# Fitting a nanobody to a strand edge and its neighbouring helices

This site on a NIPSNAP domain-containing protein from Pseudonocardiaceae posed a mixed chemical problem. A strand edge offered backbone hydrogen bonds, nearby helices exposed leucines, and charged side chains lay among them. A binder had to cover greasy surface without stripping water from polar groups and leaving them unpaired.

Target sequence: MEFRCIKVRLHPGRRARAVEWMRSFGERYSEAVEAMNNNGLRHEVVFLGSDADGDYLLMMQASDDFAATTRAFLNSTLPIDREALAVLDDIGERGQELPVLVQLHANE

Starting nanobody: QVQLVESGGSLVQPGGSLRLSCAASGRTDSLKVMGWFRQAPGKEREFVAAINLNDGGTNYADSAKGRFTLSRDNTKNTVYLQMNSLKPDDTAVYYCAASQFDGSLLPPFLVAYWGQGTQVTVSS

Modelled complex:
Amino acid sequence: MEFRCIKVRLHPGRRARAVEWMRSFGERYSEAVEAMNNNGLRHEVVFLGSDADGDYLLMMQASDDFAATTRAFLNSTLPIDREALAVLDDIGERGQELPVLVQLHANE
Amino acid sequence: QVQLVESGGSLVQPGGSLRLSCAASGRTDSLKVMGWFRQAPGKEREFVAAINLNDGGTNYADSAKGRFTLSRDNTKNTVYLQMNSLKPDDTAVYYCAASQFDGSLLPPFLVAYWGQGTQVTVSS
């Protein structure tokens, strides 16, 4: 299980669109899970942040193979994935992977 | 960090050719894909071309296919956009872009670094 965090800088004025889009997954939860199973994404938590340069999303993800997961998402034909790509293309100006400093797992 | 420096933007006549360069410097070992976007006045920035730095695979926008060729140097730190059969509609600021994410696509939300842009003007 690998983890990554992508910081997606939003275009000015796109905070409300991003929040609306993210909250839609609560109503489409089983469809979102199907999409995650299709690309191998095991976990995702999305945070909203702001700094002097504007708004951003932090997308914390877990997968066994991120190269395969990213490729499958970008090439997906699932409606929820095509919509996610369209929204991200509209709202996202830049995406940077943040370095993982430590990964700790408690005993089960 | 990574810096991207574009060069080669110029004024050319319709039907002419131009070669743009983008040199990456700094911590370039994390880069997986490089490419070009362009933005004409009053228009949204649009994708032009991308190249995977490991396998050399390329992807082109429909407006670029058959006229533009994206290539890389042997060190993979510099990419080139050869633009042939230029049209007035190709007039734009051309931006180099780089991503840390493997693939053949370069969606803006996965671009980690943007260049400052180089102006290409096609007019008679």

None of these binders was made or assayed; all structures and outcomes were computed. Numbering runs sequentially along each chain and follows no antibody scheme.

The starting nanobody made contact mainly through CDR3, where F109, V111 and A112 paired with the backbone of target G95, and F101 rested against target R4, I6 and E97. A script chose the mutations, all in the binder, and each variant was built on and compared with the current lead.

## 1. F101Y and F109L

Binder F101 lay against target strand residues, while F109 nestled among target L85, L88 and G92. The thing to know about this pair is that it weakened the predicted interaction.

No reliable pose emerged, so the added hydroxyl at 101 and the lost ring at 109 both remained suspects. The starting design stayed the current lead.

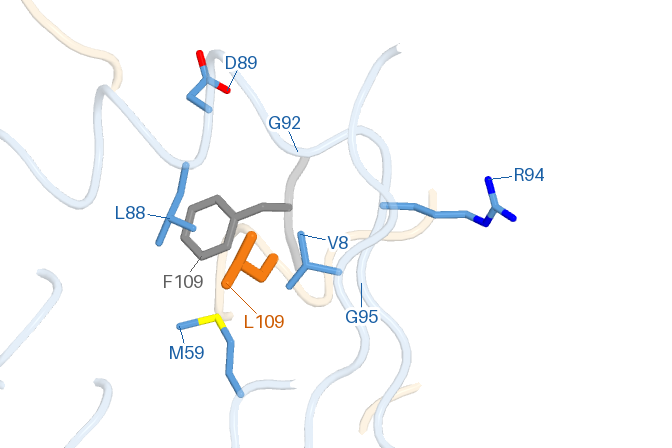
F109L among target residues including L88, G92 and G95, with the old side chain gray, the new one orange and the target blue. Here and below, any dashes link polar atoms that lie close in one sampled model; the description keeps to bonds found in a majority of the models.

## 2. A112G

Binder A112 hydrogen-bonded through its backbone to target G95 and Q96, and also leaned on Q96. The modelled interface after A112G was more stable, and this became the current lead.

Glycine gave up that packing but kept the hydrogen bonds and also bonded to target R94, while binder D102 settled against target A67. Removing the methyl may have let the loop fit the strand more comfortably.

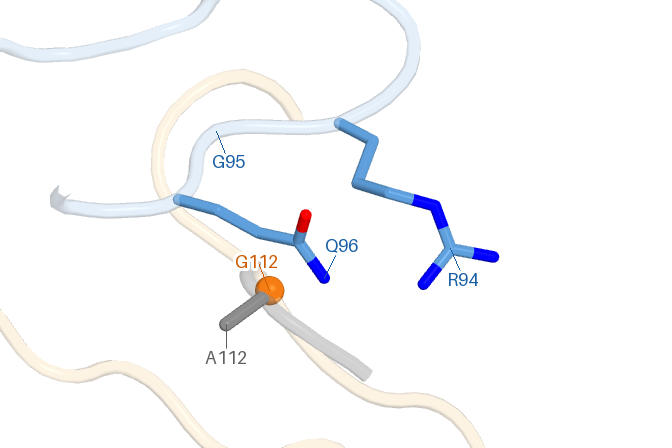
A112G beside target R94, G95 and Q96.

## 3. N52D and F109M

Binder N52, in CDR2, only grazed target R71, while F109 occupied the patch around target L85 and L88. The computed verdict was strongly destabilizing for binding, and neither mutation was kept.

The complex could not be placed with confidence. Flexible methionine may have been a poor substitute for a flat ring, but its effect could not be separated from the aspartate's.

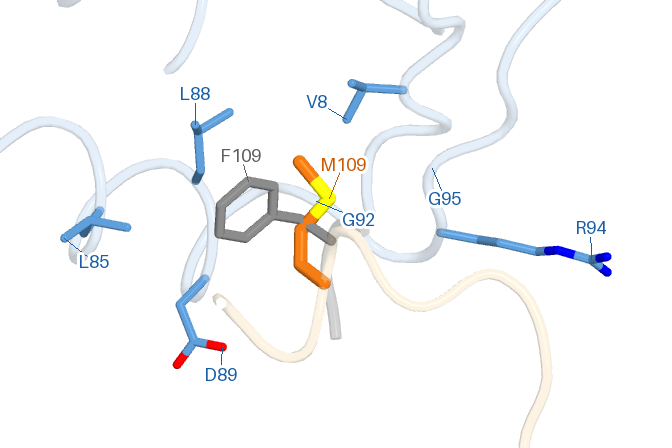
F109M with target residues including V8, L85, L88 and G92.

## 4. L105K

In the current lead, binder L105 made only glancing contact with target L74. Against the target, L105K made for a better predicted binder and was carried forward.

The lysine hydrogen-bonded to the backbone of target L74. Trading an underused hydrophobic group for a long hydrogen-bond donor apparently outweighed the cost of approaching the positive charge of target R82.

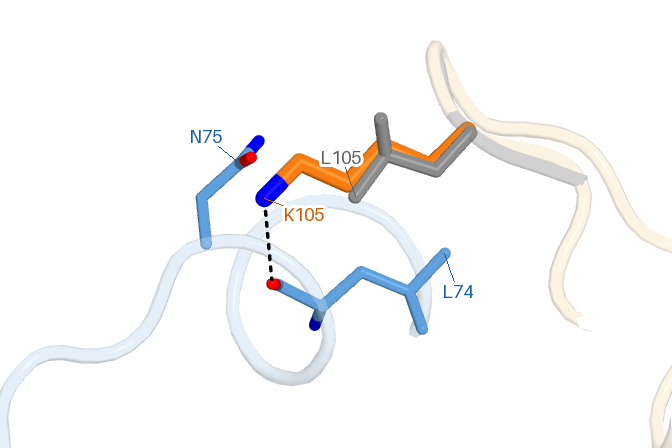
L105K beside target L74 and N75.

## 5. G103S

Binder G103, in CDR3, just brushed target R71. The thing to know about G103S is that it left the predicted interaction about the same, so it was not adopted.

Serine came within reach of target T70, R71 and L74 without gripping any of them. There seemed to be room for a small side chain, but little reward.

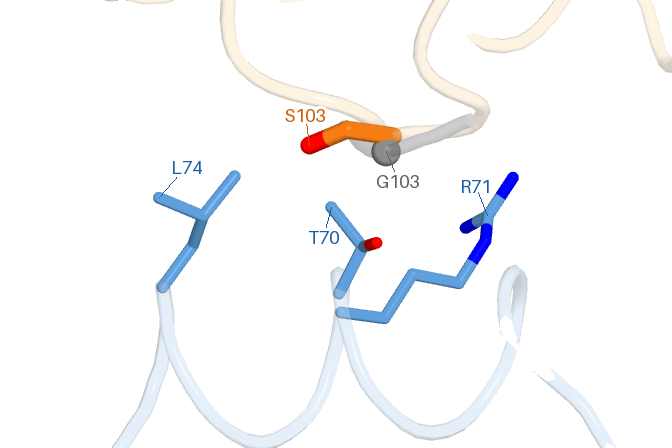
G103S near target T70, R71 and L74.

## 6. P108R

Binder P108 skimmed target D89, E93, R94 and G95. The modelled interface after P108R was about as stable as before, and the current lead stood.

Arginine made only faint contact with target H11, D89 and E93. Despite the nearby carboxylates, no salt bridge formed, which may be why the added charge bought nothing.

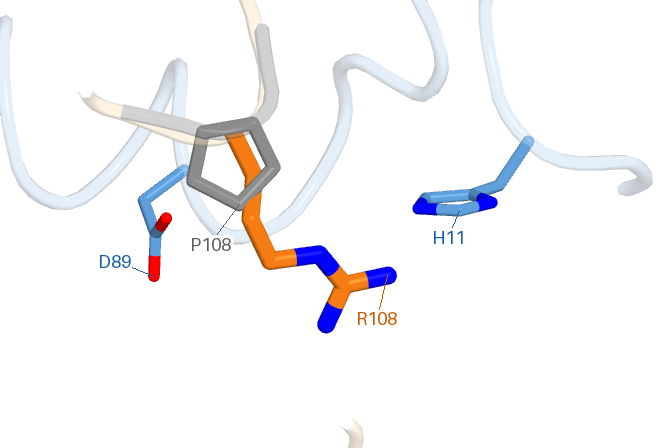
P108R near target H11 and D89.

## 7. D55E

Binder D55, in CDR2, formed a salt bridge with target R71. The predicted verdict on lengthening it was roughly neutral for binding, so aspartate stayed.

Glutamate made the same bridge. The flexible arginine could presumably meet a carboxylate on either length of side chain.

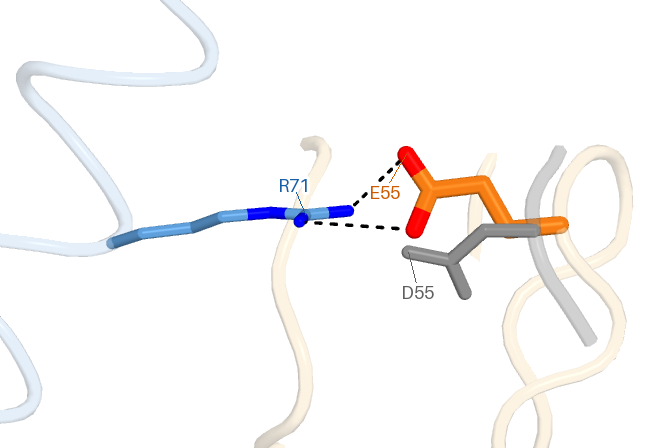
D55E beside target R71.

## 8. F109L and L110Y

These CDR3 neighbours covered helical leucines, F109 on target L85 and L88, and L110 on target L74. Together the mutations made for a far worse binder in the prediction and were dropped.

There was no dependable pose to inspect. Shrinking one hydrophobic side chain while enlarging the next could have spoiled the fit at either position.

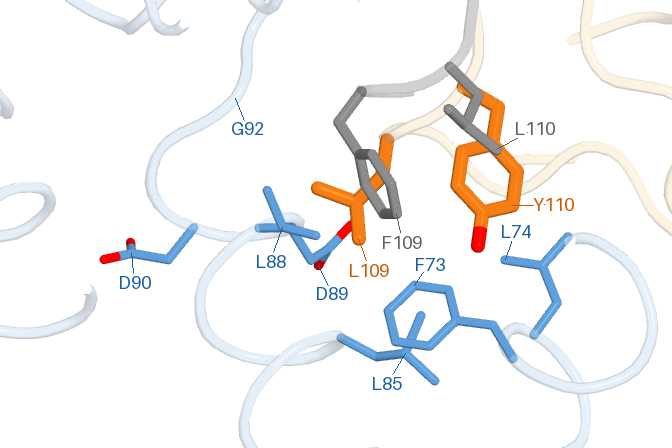
F109L and L110Y overlaid on the earlier design's pose, with target residues including F73, L74, L85 and L88.

## 9. L110V

Binder L110 reached across to target L74. The thing to know about L110V is that it greatly weakened the predicted interaction, so leucine stayed.

Valine lost that contact and merely grazed target G95, while binder F101 stopped packing against target Q96. Valine is still hydrophobic, which suggested that this position also needed leucine's length and shape.

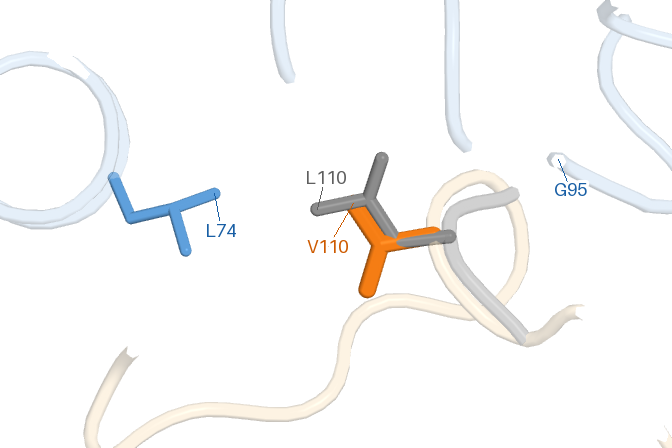
L110V with target L74 and G95.

## 10. V111I

Binder V111 paired backbone to backbone with target G95. The modelled interface after V111I was less stable, and the mutation was discarded.

The pairing survived, and binder Y113 gained contact with target Q96. Farther away, binder D55 lost its bridge to target R71 and binder D102 left target A67, although binder K105 escaped the like charge of target R82. The extra bulk may have shifted the nanobody at the expense of its helix contacts.

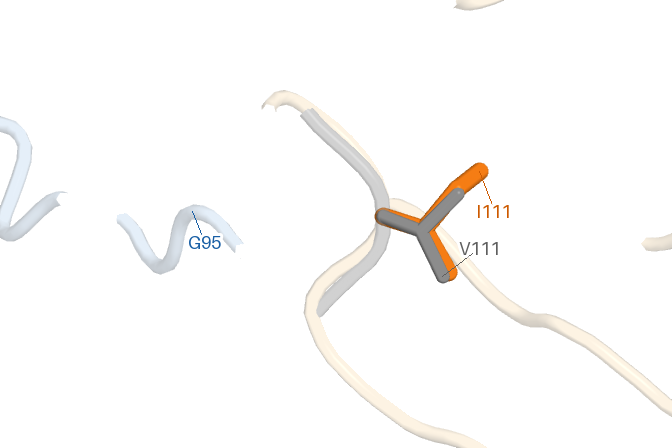
V111I beside target G95.

## 11. F109I

Binder F109 combined packing on target L85, L88 and G92 with a backbone bond to target G95. Against the target, F109I made for a worse predicted binder, and phenylalanine stayed.

Isoleucine kept that bond, touched target L88, D89, G92 and R94, and added a backbone hydrogen bond to D89. Binder P107 took over contact with target L85. However, binder V111 and G112 lost their pairing with target G95, and binder F101 came off target Q96. The loop probably rearranged around the branched side chain, sacrificing strand pairing for local contacts.

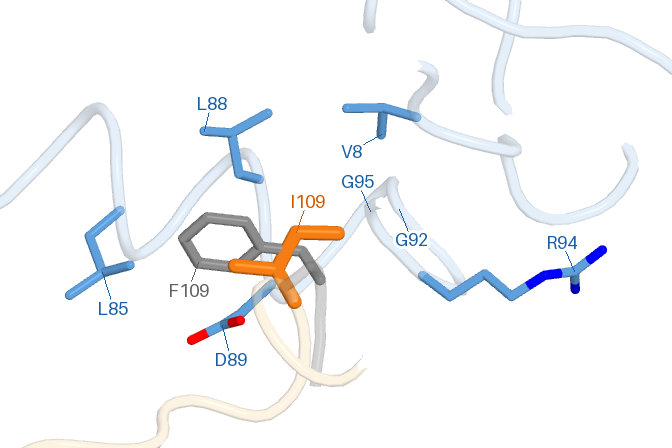
F109I among target residues including L85, L88, D89, R94 and G95.

## 12. D102E and G112Y

Binder D102 touched target A67 and by now formed a salt bridge with target R71, while binder G112 bonded to target G95 and Q96. The computed verdict was heavily destabilizing for binding, and the current lead was retained.

No trustworthy pose was found. Since removing a methyl at 112 had helped, crowding by tyrosine was a reasonable guess, though the longer acid may have contributed.

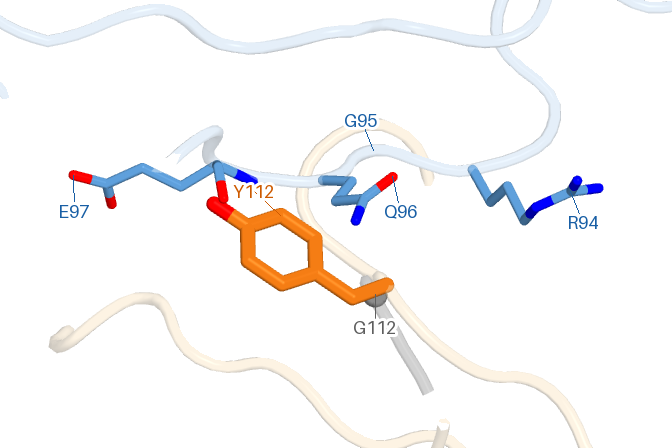
G112Y beside target R94, G95, Q96 and E97.

## 13. Q100N and L110Q

Binder Q100 lay against target E97 and hydrogen-bonded to its backbone, while binder L110 covered target L74. The thing to know about this pair is that it sharply weakened the predicted interaction. Neither mutation was kept.

The pose was too uncertain to read. Asparagine might have fallen short of the strand, and glutamine might have set a polar amide against a greasy surface.

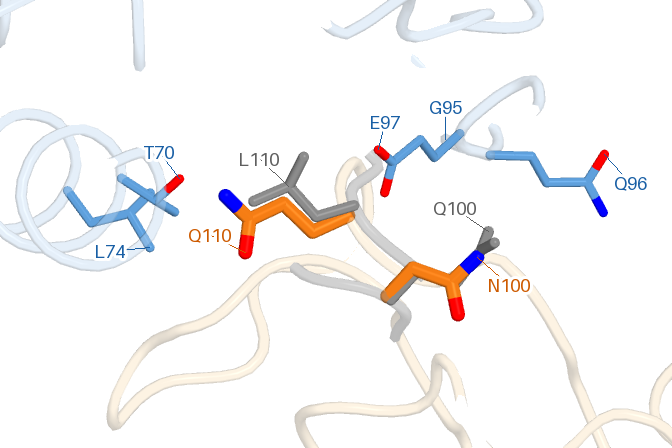
L110Q and Q100N overlaid on the earlier design's pose, with target T70, L74, G95, Q96 and E97.

## 14. L110E

Here binder L110, the partner of target L74, was changed alone. The interface after L110E was predicted to be far less stable, and the variant was set aside.

No convincing pose remained. A carboxylate is costly to desolvate against a leucine, so this result and the valine one suggested a need for both nonpolar character and reach.

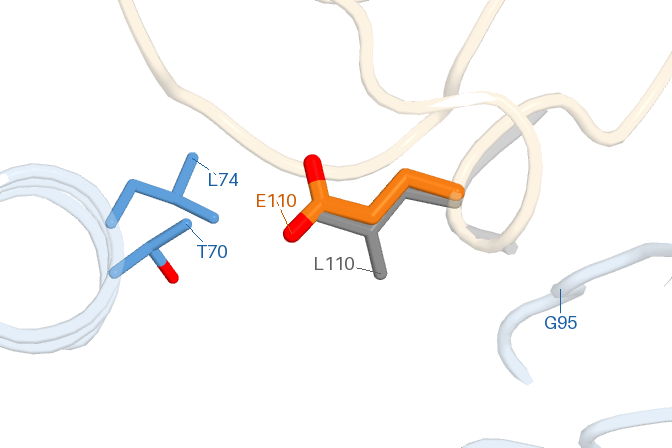
L110E overlaid on the earlier design's pose, with target T70, L74 and G95.

## 15. G103S and S104N

In CDR3, binder G103 and S104 lightly touched target R71 and N75, respectively. Against the target, the pair made for a better predicted binder and became the current lead.

Binder N104 hydrogen-bonded to target N75, while S103 again only skirted target T70, R71 and L74. Because G103S alone had been neutral, asparagine's longer reach was the likelier cause, although cooperation between the two was possible.

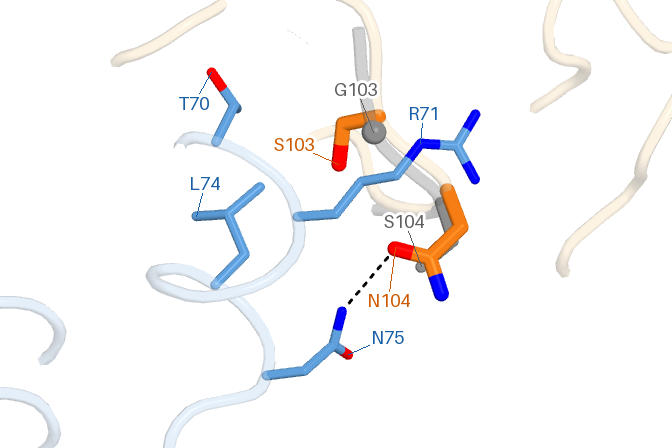
S104N and G103S along target T70, R71, L74 and N75.

## 16. Q100E

Binder Q100 still rested on target E97 and bonded to its backbone. The predicted verdict on Q100E was destabilizing for binding, so glutamine stayed.

The hydrogen bond persisted, but the packing disappeared. With side-chain size nearly unchanged, repulsion between the glutamates was a plausible explanation.

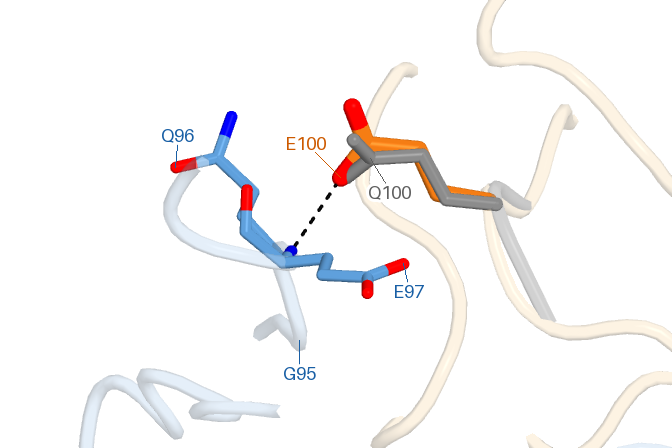
Q100E beside target G95, Q96 and E97.

## 17. D55S and D102N

Binder D55 and D102 each formed a salt bridge with target R71, and D102 also touched target A67. The thing to know about neutralizing them is that it severely weakened the predicted interaction. The acids were retained.

S55 had no lasting contact with the target, and N102 kept only the packing on target A67. Leaving target R71 without its charge partners probably caused the loss.

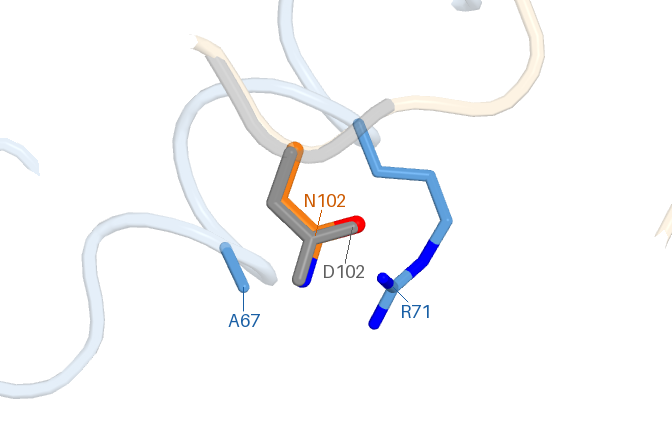
D102N with target A67 and R71.

## 18. N52Q and D55S

In CDR2, binder N52 sat at the fringe of target R71, while D55 paired with its charge. The modelled interface after these mutations was less stable, and the current lead stood.

Q52 remained marginal, S55 lost the bridge, and binder D102 slipped off target A67. The loss was milder than in variant 17, perhaps because D102 kept its charge, though the accompanying mutations differed.

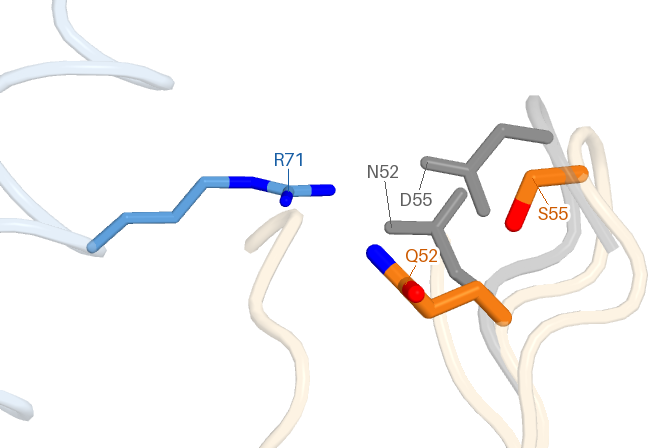
D55S and N52Q near target R71.

## What this target wants from a binder

The best design was variant 15, carrying G103S, S104N, L105K and A112G. It was predicted to bind far better than the start, with a confidently modelled interface.

Final sequence: QVQLVESGGSLVQPGGSLRLSCAASGRTDSLKVMGWFRQAPGKEREFVAAINLNDGGTNYADSAKGRFTLSRDNTKNTVYLQMNSLKPDDTAVYYCAASQFDSNKLPPFLVGYWGQGTQVTVSS

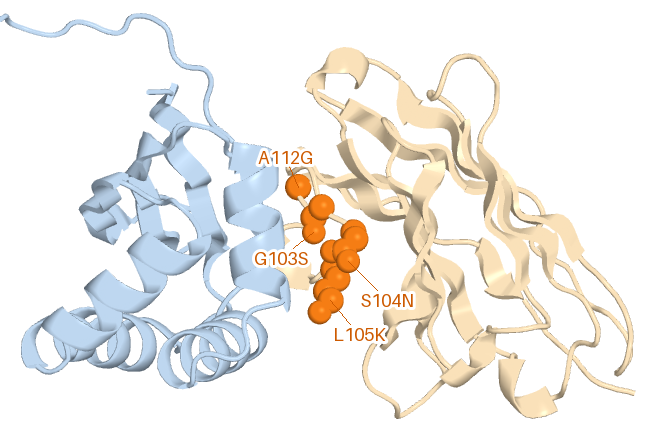
The whole final complex, with the target pale blue, the binder pale orange and the side chains that differ from the start as orange spheres.

The predictions favored a CDR3 that paired its backbone with target G95 through positions 109, 111 and 112, with valine at 111 and glycine at 112. For hydrophobic packing they favored phenylalanine at 109 against target L85 and L88, and leucine at 110 reaching target L74. Binder F101 covered the strand surface around target R4 and I6, though it was never changed alone.

Around that core, they favored acids at binder 55 and 102 facing target R71, with either acid serving at 55, and neutral glutamine at 100 beside target E97. Hydrogen-bonding side chains at 104 and 105 suited the helix at target L74 and N75, while positions 103 and 108 tolerated the substitutions tried.

The predictions argued against shortening or charging binder L110, replacing the ring of F109, adding bulk at 111 or 112, placing an acid at 100, or removing the acids around target R71.